# Substitutions in a minibinder against ribose 1,5-bisphosphate phosphokinase PhnN

The target was ribose 1,5-bisphosphate phosphokinase PhnN from Acetobacteraceae.

Target sequence: MLVLVVGPSGAGKDTVLAYAKAHLAGYETVVFPRRVITRPPGPGEDHVCVTEAEFASERFALAWQAHGLHYGIPADIERDLAAGRIVIINVSRGVIAEARARFPCMVVEITAPPEILAQRLAARGREDAAAIAERLHREGAQIDADVTIINDRLPQDAGAMLLAKLS

Starting binder sequence: QEEDEDGEDEEEFREQLRRFMARFQRVFEEDFEPALARLLEKGFSEEEIEKELEKFEKTYAALFLFLVKLLEEQYENQQ

Modelled complex:
């Protein structure tokens, strides 16, 4: 089974992934693959960093582009899935339809209320929070998810795990 | 009137949970059938097959409970 974690930046996807790793750590048949990204290596990065030439020469199970970068999921997950393993990975919403057509999968959407996301973005910039919230609300409504989490009460810190009641 | 709205929210949650459970069951079965077929083809003993299927089922049960908990938190946050 392929478990896709999707949602906007800052919505708590890393918290859900950290929680999933902690909750499922005792199961040797659960895999958390690293993404392949065309970003130079940097301190504290948990991804496989490659050049654009290296990316172009490799086949990925799923791939997408964002912000001038290329993202890929290692083809190894195809063997993991065929072996009956559960693969849990963060991807772009843009690959959901392809993934559902090719693999048994579940989609977990992590988001926050548009008003909360807009307030965080407005605090960083000069845009009006209400206008940002309206745009985010329109965009977020189109994901075909099996699980939707609206993270409106919990900061993305250790406290969020306590309120999840499974940490 | 507000009670009717609360009843509709609860019914919406139950419908969402039912659709999730049905989807999860189908995906589990799609993974399970090939796994069982591989064990049978390799000529494993009944004990070996049972042990491997128990691991498979326990792993999927843990994932199911994790995902159901996320859905329950969604519903509780809307109350």
């Amino acid at each position: 089974m392929l478990v896709l974690v999707v949602g906007p930046s800052g919505a708590g996807k890393d918290t859900v992934l950290a929680y999933a790793k902690a909750h499922l750590a005792g199961y040797e048949t659960v895999v958390f693959p690293r993404r392949v990204i065309t970003r130079p290596p940097g301190p504290g990065e948990d991804h496989v960093c490659v050049t654009e030439a290296e990316f172009a020469s490799e086949r990925f199970a799923l791939a997408w582009q964002a912000h001038g970068l290329h993202y890929g999921i290692p083809a190894d997950i195809e063997r993991d899935l065929a072996a009956g393993r559960i693969v849990i990975i963060n991807v772009s919403r843009g690959v959901i339809a392809e993934a559902r057509a090719r693999f048994p999968c579940m989609v977990v959407e992590i988001t926050a209320p548009p008003e909360i996301l807009a307030q965080r973005l407005a605090a960083r910039g000069r845009e009006d929070a209400a206008a940002i919230a309206e745009r985010l609300h329109r965009e977020g409504a189109q994901i075909d998810a099996d699980v939707t989490i609206i993270n409106d009460r919990l900061p993305q810190d250790a406290g969020a795990m306590l309120l999840a009641k499974l940490s | 009137q507000e009670e009717d709205e609360d009843g509709e929210d609860e019914e919406e949650f139950r419908e969402q949970l039912r659709r999730f459970m049905a989807r999860f069951q189908r995906v589990f079965e799609e993974d399970f059938e090939p796994a069982l077929a591989r064990l049978l083809e390799k000529g494993f003993s009944e004990e070996e097959i049972e042990k491997e299927l128990e691991k498979f089922e326990k792993t999927y049960a843990a994932l199911f409970l994790f995902l159901v908990k996320l859905l329950e938190e969604q519903y509780e946050n809307q109350q």

All structures and binding effects described here were computed rather than measured.

## Lysine 69 to glycine

The lysine 69 to glycine substitution enhanced predicted affinity for the target. Lys69, in the binder's second helix, had rested against target Leu166, whereas glycine made no lasting contact. The lysine was evidently dispensable, although the contacts did not explain the gain. This candidate became the best design so far.

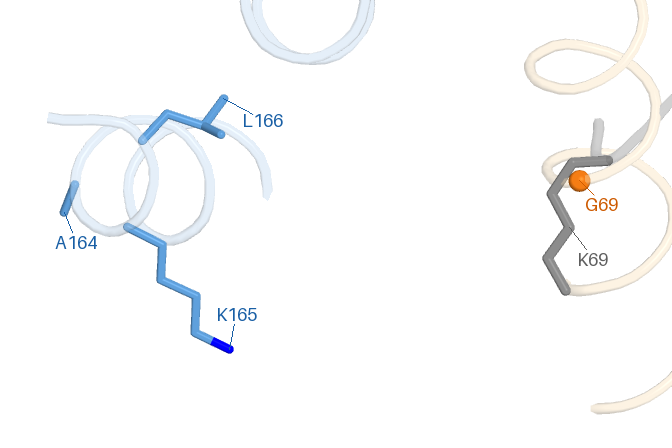
Lysine 69 to glycine near target Ala164, Lys165 and Leu166, with the old side chain gray, the new one orange and target residues blue. Here and below, any dashes link polar atoms that lie close in one sampled model; the text follows the consensus of the predictions, so the two can differ.

## Leucine 63 to phenylalanine

Relative to the best design so far, leucine 63 to phenylalanine made the predicted interaction much weaker. Leu63, in the second helix, had packed against Ile86 on a target strand. With phenylalanine, no reliable binding arrangement emerged, suggesting that a rigid ring was too bulky here. Leucine was kept.

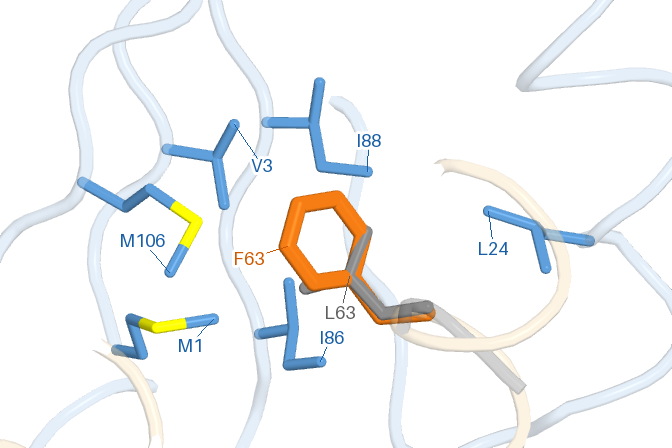
Leucine 63 to phenylalanine among target Met1, Val3, Leu24, Ile86, Ile88 and Met106.

## Aspartate 31 to asparagine and leucine 70 to tyrosine

Introducing aspartate 31 to asparagine and leucine 70 to tyrosine greatly decreased predicted affinity. Asp31, in the first helix, had hydrogen-bonded to the backbone of target Met1 and touched Pro104, while Leu70 had lain against target Tyr19 and Ile149. The candidate could not be placed with confidence and was dropped. Either the lost charge or the added bulk could have been responsible.

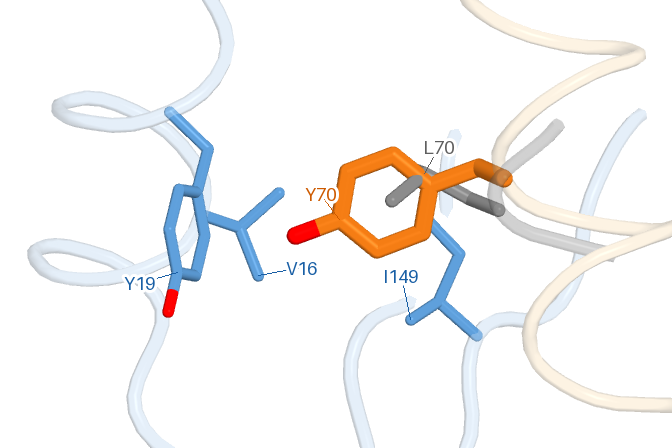
Leucine 70 to tyrosine beside target Val16, Tyr19 and Ile149.

## Valine 27 to isoleucine and asparagine 77 to alanine

With valine 27 to isoleucine and asparagine 77 to alanine, the binder likely ranked below the best design so far. Ile27 preserved valine's contacts with target Met1, Pro104, Cys105 and Met106, but Ala77 scarcely reached target Arg153, against which asparagine had packed. That loss may have mattered, though the effects could not be separated. Neither substitution was retained.

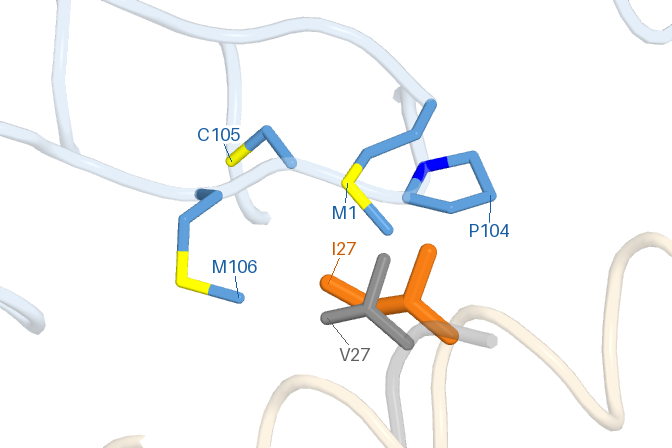
Valine 27 to isoleucine beside target Met1, Pro104, Cys105 and Met106.

## Threonine 59 to leucine and phenylalanine 66 to isoleucine

The threonine 59 to leucine and phenylalanine 66 to isoleucine substitutions sharply reduced predicted affinity. Thr59 had hydrogen-bonded to target Thr29 and touched Ile86, and Phe66 had covered Tyr19, Ala20 and His23 on a target helix. Removing both a hydroxyl and a broad aromatic face left no dependable model of the complex, and the pair was discarded.

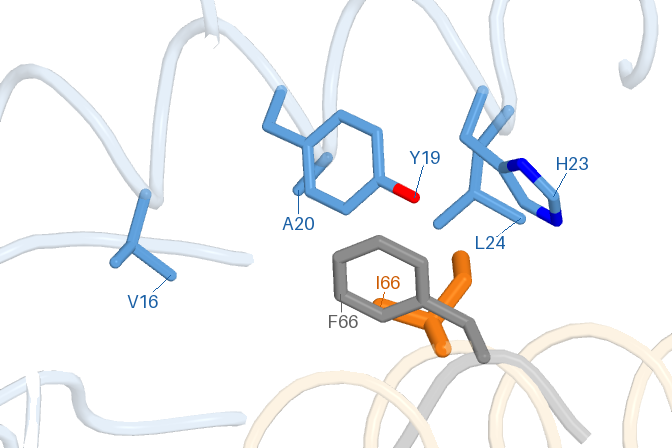
Phenylalanine 66 to isoleucine, overlaid on the earlier pose, near target Val16, Tyr19, Ala20, His23 and Leu24.

## Tyrosine 60 to phenylalanine

Tyrosine 60 to phenylalanine made the modelled interaction far weaker. Binder Tyr60 had packed against target Met1 and Ile86 while hydrogen-bonding to the Met1 backbone. Phenylalanine lacks only the hydroxyl, yet the binder's placement became uncertain, implying that the hydrogen bond helped anchor it. Tyrosine stayed.

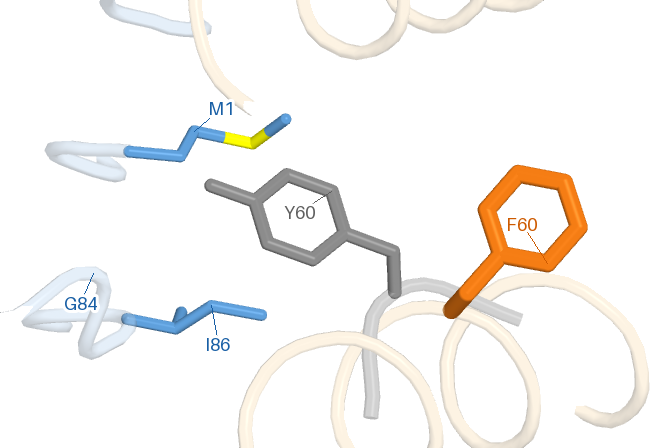
Tyrosine 60 to phenylalanine, overlaid on the earlier pose, near target Met1, Gly84 and Ile86.

## Leucine 63 to tyrosine and phenylalanine 66 to tyrosine

Introducing leucine 63 to tyrosine and phenylalanine 66 to tyrosine greatly lowered predicted affinity, and the candidate was set aside. No credible complex replaced the one in which Leu63 had met target Ile86 and Phe66 the target helix. A ring at position 63 had already been costly alone, so the result said little about Tyr66.

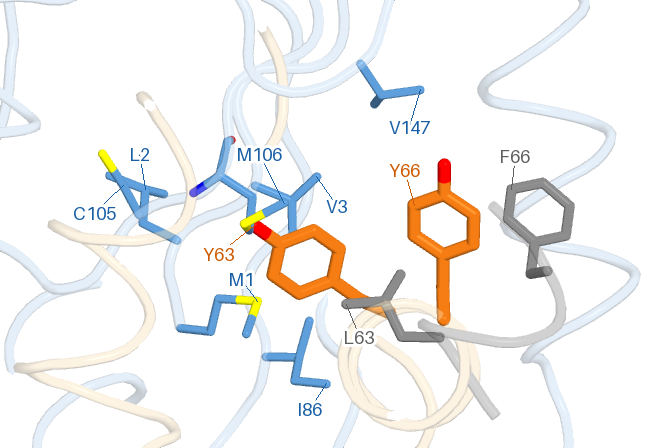
Tyrosine substitutions at 63 and 66, overlaid on the earlier pose, with target Met1, Val3, Ile86, Met106 and Val147.

## Arginine 19 to glutamine and threonine 59 to glycine

With arginine 19 to glutamine and threonine 59 to glycine, the binder likely ranked above the best design so far, and both were carried forward. Binder position 19 made no persistent contact in either form. Gly59 gave up the hydrogen bond to target Thr29 and only grazed Thr29, Val30 and Ile86. Meanwhile, binder Lys55 gained contact with target Glu28, and binder Phe66 with target Leu24. Removing the threonine side chain may have let the second helix settle closer, but neither substitution was tested alone.

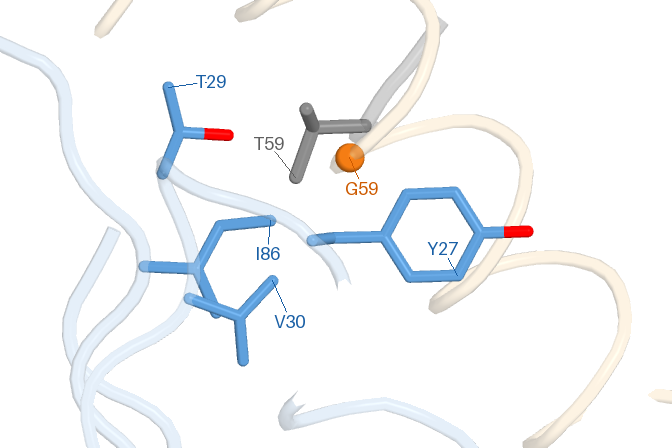
Threonine 59 to glycine beside target Tyr27, Thr29, Val30 and Ile86.

## Aspartate 31 to glutamate

The aspartate 31 to glutamate substitution strongly reduced predicted affinity and left the binding mode unresolved. Asp31 had packed against target Met1 and Pro104 and hydrogen-bonded to the Met1 backbone. Glutamate carries the same charge one methylene farther out, so the bond probably depended on precise reach. Aspartate was kept.

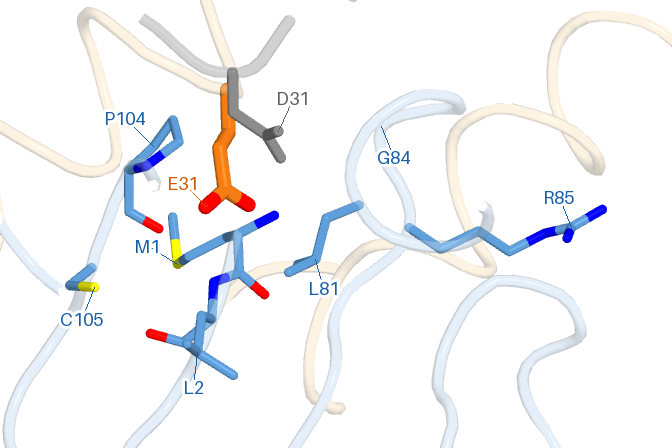
Aspartate 31 to glutamate, overlaid on the earlier pose, near target Met1, Leu2, Gly84, Arg85 and Pro104.

## Valine 27 to leucine

Relative to the best design so far, valine 27 to leucine made the predicted interaction stronger. This first-helix position touched target Met1, Pro104, Cys105 and Met106 both before and after. Leucine may have filled the nonpolar patch more fully, and it generally suits helices better than the beta-branched valine or isoleucine. It was adopted.

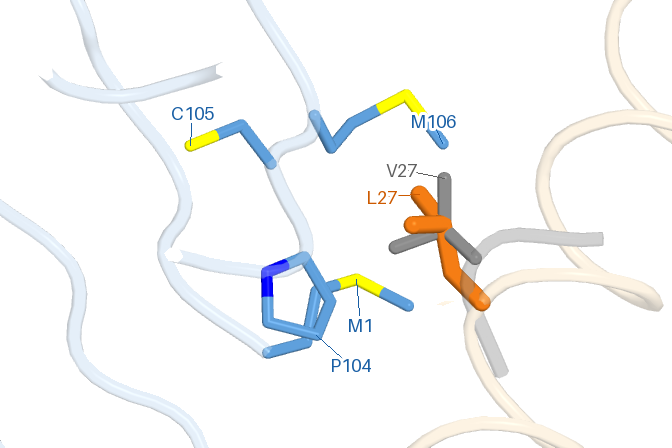
Valine 27 to leucine against target Met1, Pro104, Cys105 and Met106.

## Leucine 63 to phenylalanine in the Gly59 and Leu27 background

Introducing leucine 63 to phenylalanine into the updated binder greatly decreased predicted affinity. Leu63 had by now packed against target Val3 as well as Ile86, and phenylalanine again gave no trustworthy pose. The intervening substitutions had apparently made no room for a ring, and leucine remained.

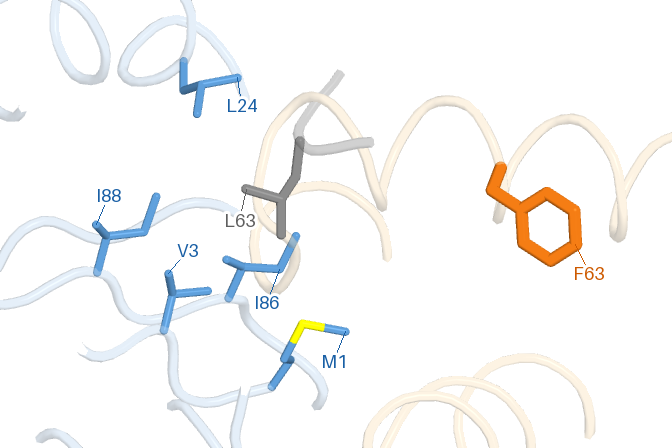
Leucine 63 to phenylalanine, overlaid on the earlier pose, among target Met1, Val3, Leu24, Ile86 and Ile88.

## Arginine 23 to asparagine

With arginine 23 to asparagine, the binder likely ranked below the best design so far. Arg23, in the first helix, had formed a salt bridge with target Asp146 and a hydrogen bond to the Cys105 backbone, despite lying near the target's positive Arg100. Asparagine only hydrogen-bonded to Asp146, although binder Leu71 gained contact with target Ile149. The salt bridge seemed worth more than relief from repulsion, and arginine was retained.

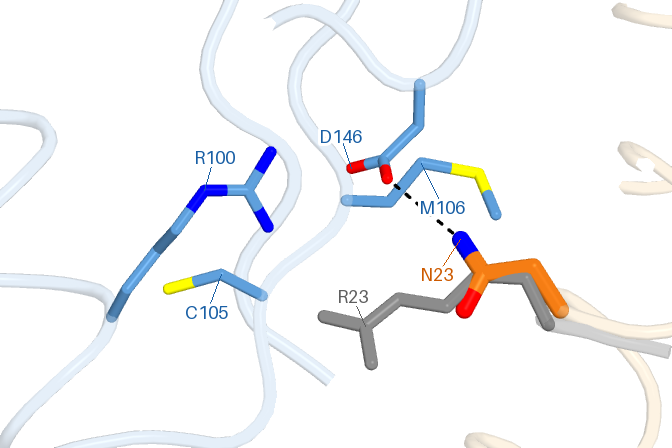
Arginine 23 to asparagine near target Arg100, Cys105, Met106 and Asp146.

## Phenylalanine 66 to valine and leucine 70 to methionine

The phenylalanine 66 to valine and leucine 70 to methionine substitutions markedly reduced predicted affinity and were not kept. Val66 still touched target Leu24 and Leu162 but lost Tyr19 and Ala20, while Met70 added target Val16 to the existing Ile149 contact. The binder shifted, and its Tyr60 lost the hydrogen bond to target Met1. Together, the substitutions appeared to disturb the seating of the second helix.

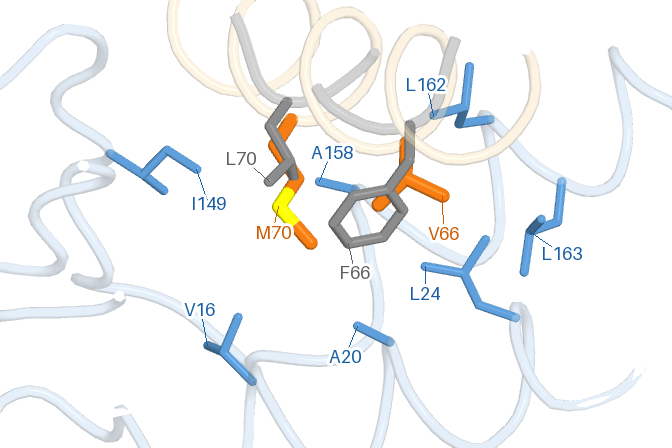
Phenylalanine 66 to valine and leucine 70 to methionine among target Val16, Ala20, Leu24, Ile149 and Leu162.

## Tyrosine 60 to asparagine and leucine 71 to serine

Tyrosine 60 to asparagine with leucine 71 to serine made the computed interaction much weaker, with no well-defined complex. Tyr60 had engaged target Met1 and Ile86, and Leu71 had packed against target Val147. Small polar side chains probably could not cover these nonpolar surfaces, nor was asparagine likely to match tyrosine's reach to the Met1 backbone. Both were discarded.

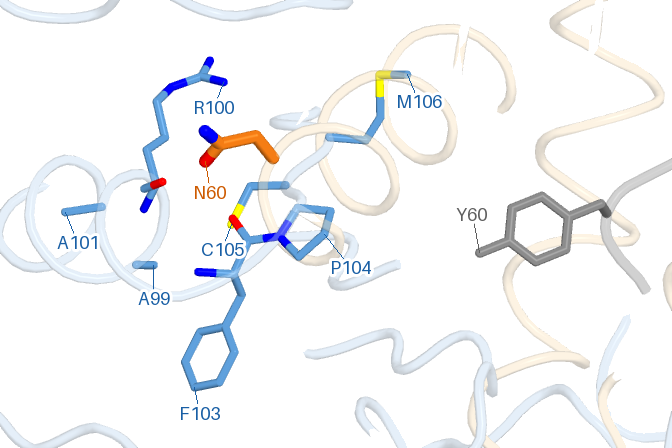
Tyrosine 60 to asparagine, overlaid on the earlier pose, with target Arg100, Phe103, Pro104, Cys105 and Met106.

## Arginine 23 to lysine

Introducing arginine 23 to lysine left predicted affinity essentially unchanged. Lysine, still close to target Arg100, kept the salt bridge with Asp146 and touched Met106, but lost the bond to Cys105. Binder Leu71 gained contact with target Ile149, and binder Asn77 hydrogen-bonded to target Arg153. Set beside the asparagine result, this suggested that a long, positive side chain was what mattered. The best design so far kept arginine.

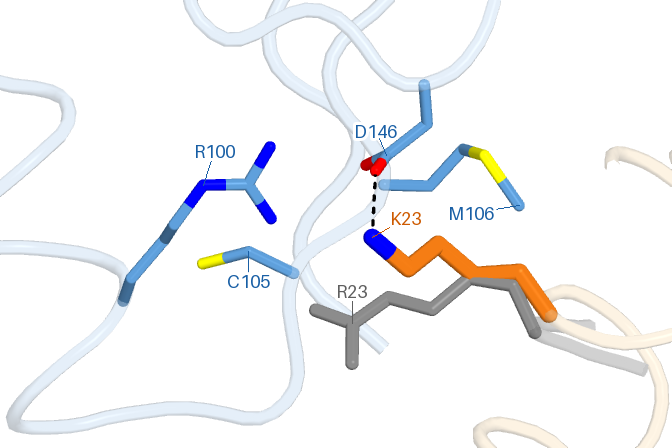
Arginine 23 to lysine near target Arg100, Cys105, Met106 and Asp146.

## Arginine 38 to isoleucine

With arginine 38 to isoleucine, the binder likely ranked far below the best design so far, and its position on the target was uncertain. Arg38, in the first helix, had packed against Ala82 and Ala83 of a target helix and hydrogen-bonded to their backbone. Isoleucine's short hydrocarbon side chain cannot donate such bonds, which plausibly explained the loss. Arginine stayed.

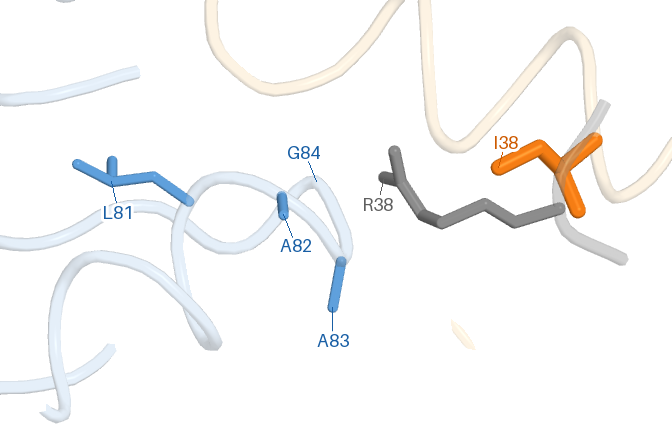
Arginine 38 to isoleucine, overlaid on the earlier pose, near target Leu81, Ala82, Ala83 and Gly84.

## Alanine 35 to arginine and phenylalanine 56 to methionine

The alanine 35 to arginine and phenylalanine 56 to methionine substitutions enhanced predicted affinity, and both were carried forward. Ala35 had only brushed target Ala83 and Gly84, whereas Arg35 packed against Ala83 and hydrogen-bonded to its backbone. Binder Arg38 ceased to pack there, and Met56 touched target Gly84 as phenylalanine had. The new hydrogen bond may have helped, but a contribution from methionine could not be excluded.

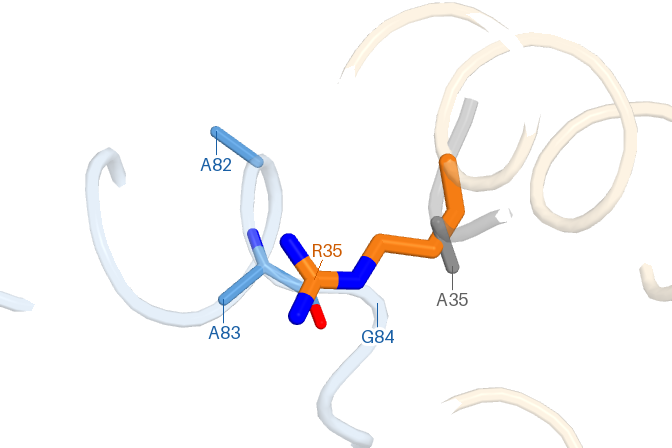
Alanine 35 to arginine beside target Ala82, Ala83 and Gly84.

## Glutamine 16 to lysine

Relative to the best design so far, glutamine 16 to lysine made the predicted interaction neither stronger nor weaker. Gln16, in the first helix, had only skimmed target Thr148, and lysine found no stable partner, consistent with a peripheral position. Glutamine was kept.

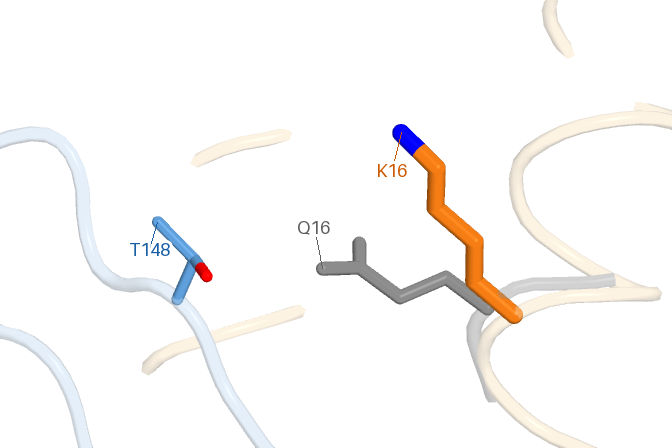
Glutamine 16 to lysine near target Thr148.

## The final design and the target's preferences

The best design overall combined Gln19, Leu27, Arg35, Met56, Gly59 and Gly69. It was predicted to bind far better than the starting design, through a confidently modelled interface.

Final binder sequence: QEEDEDGEDEEEFREQLRQFMARFQRLFEEDFEPRLARLLEKGFSEEEIEKELEKMEKGYAALFLFLVGLLEEQYENQQ

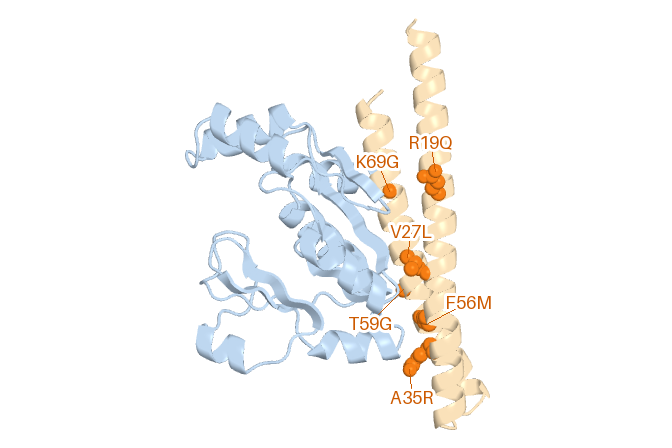
The final complex, with the target pale blue, the binder pale orange and side chains that differ from the start as orange spheres.

The predictions favored precise hydrogen bonds to the target's backbone: binder Asp31 and Tyr60 to Met1, and an arginine reaching Ala83. Arg38 filled that role at first and Arg35 in the final model, although Arg38 was never removed once Arg35 was present. Binder position 23 preferred arginine or lysine opposite target Asp146.

Around these anchors, the models favored closely fitted nonpolar side chains: binder Leu27 against target Met1 and Pro104 to Met106, and binder Leu63 against target Ile86. Binder Phe66 covered the target helix at Tyr19 to His23, while Leu70 and Leu71 met the strand bearing Val147 and Ile149, though these positions were varied only in pairs. Binder Phe20 and Phe24 packed on target Met106 but went untested. Glycine suited binder position 69 and, in a paired substitution, position 59.

The predictions argued against an aromatic ring at binder position 63, a longer acid at 31, loss of the hydroxyl at 60, a short neutral residue at 23, and removing the arginine that reached target Ala83. At the backbone anchors, even conservative substitutions carried a large predicted cost.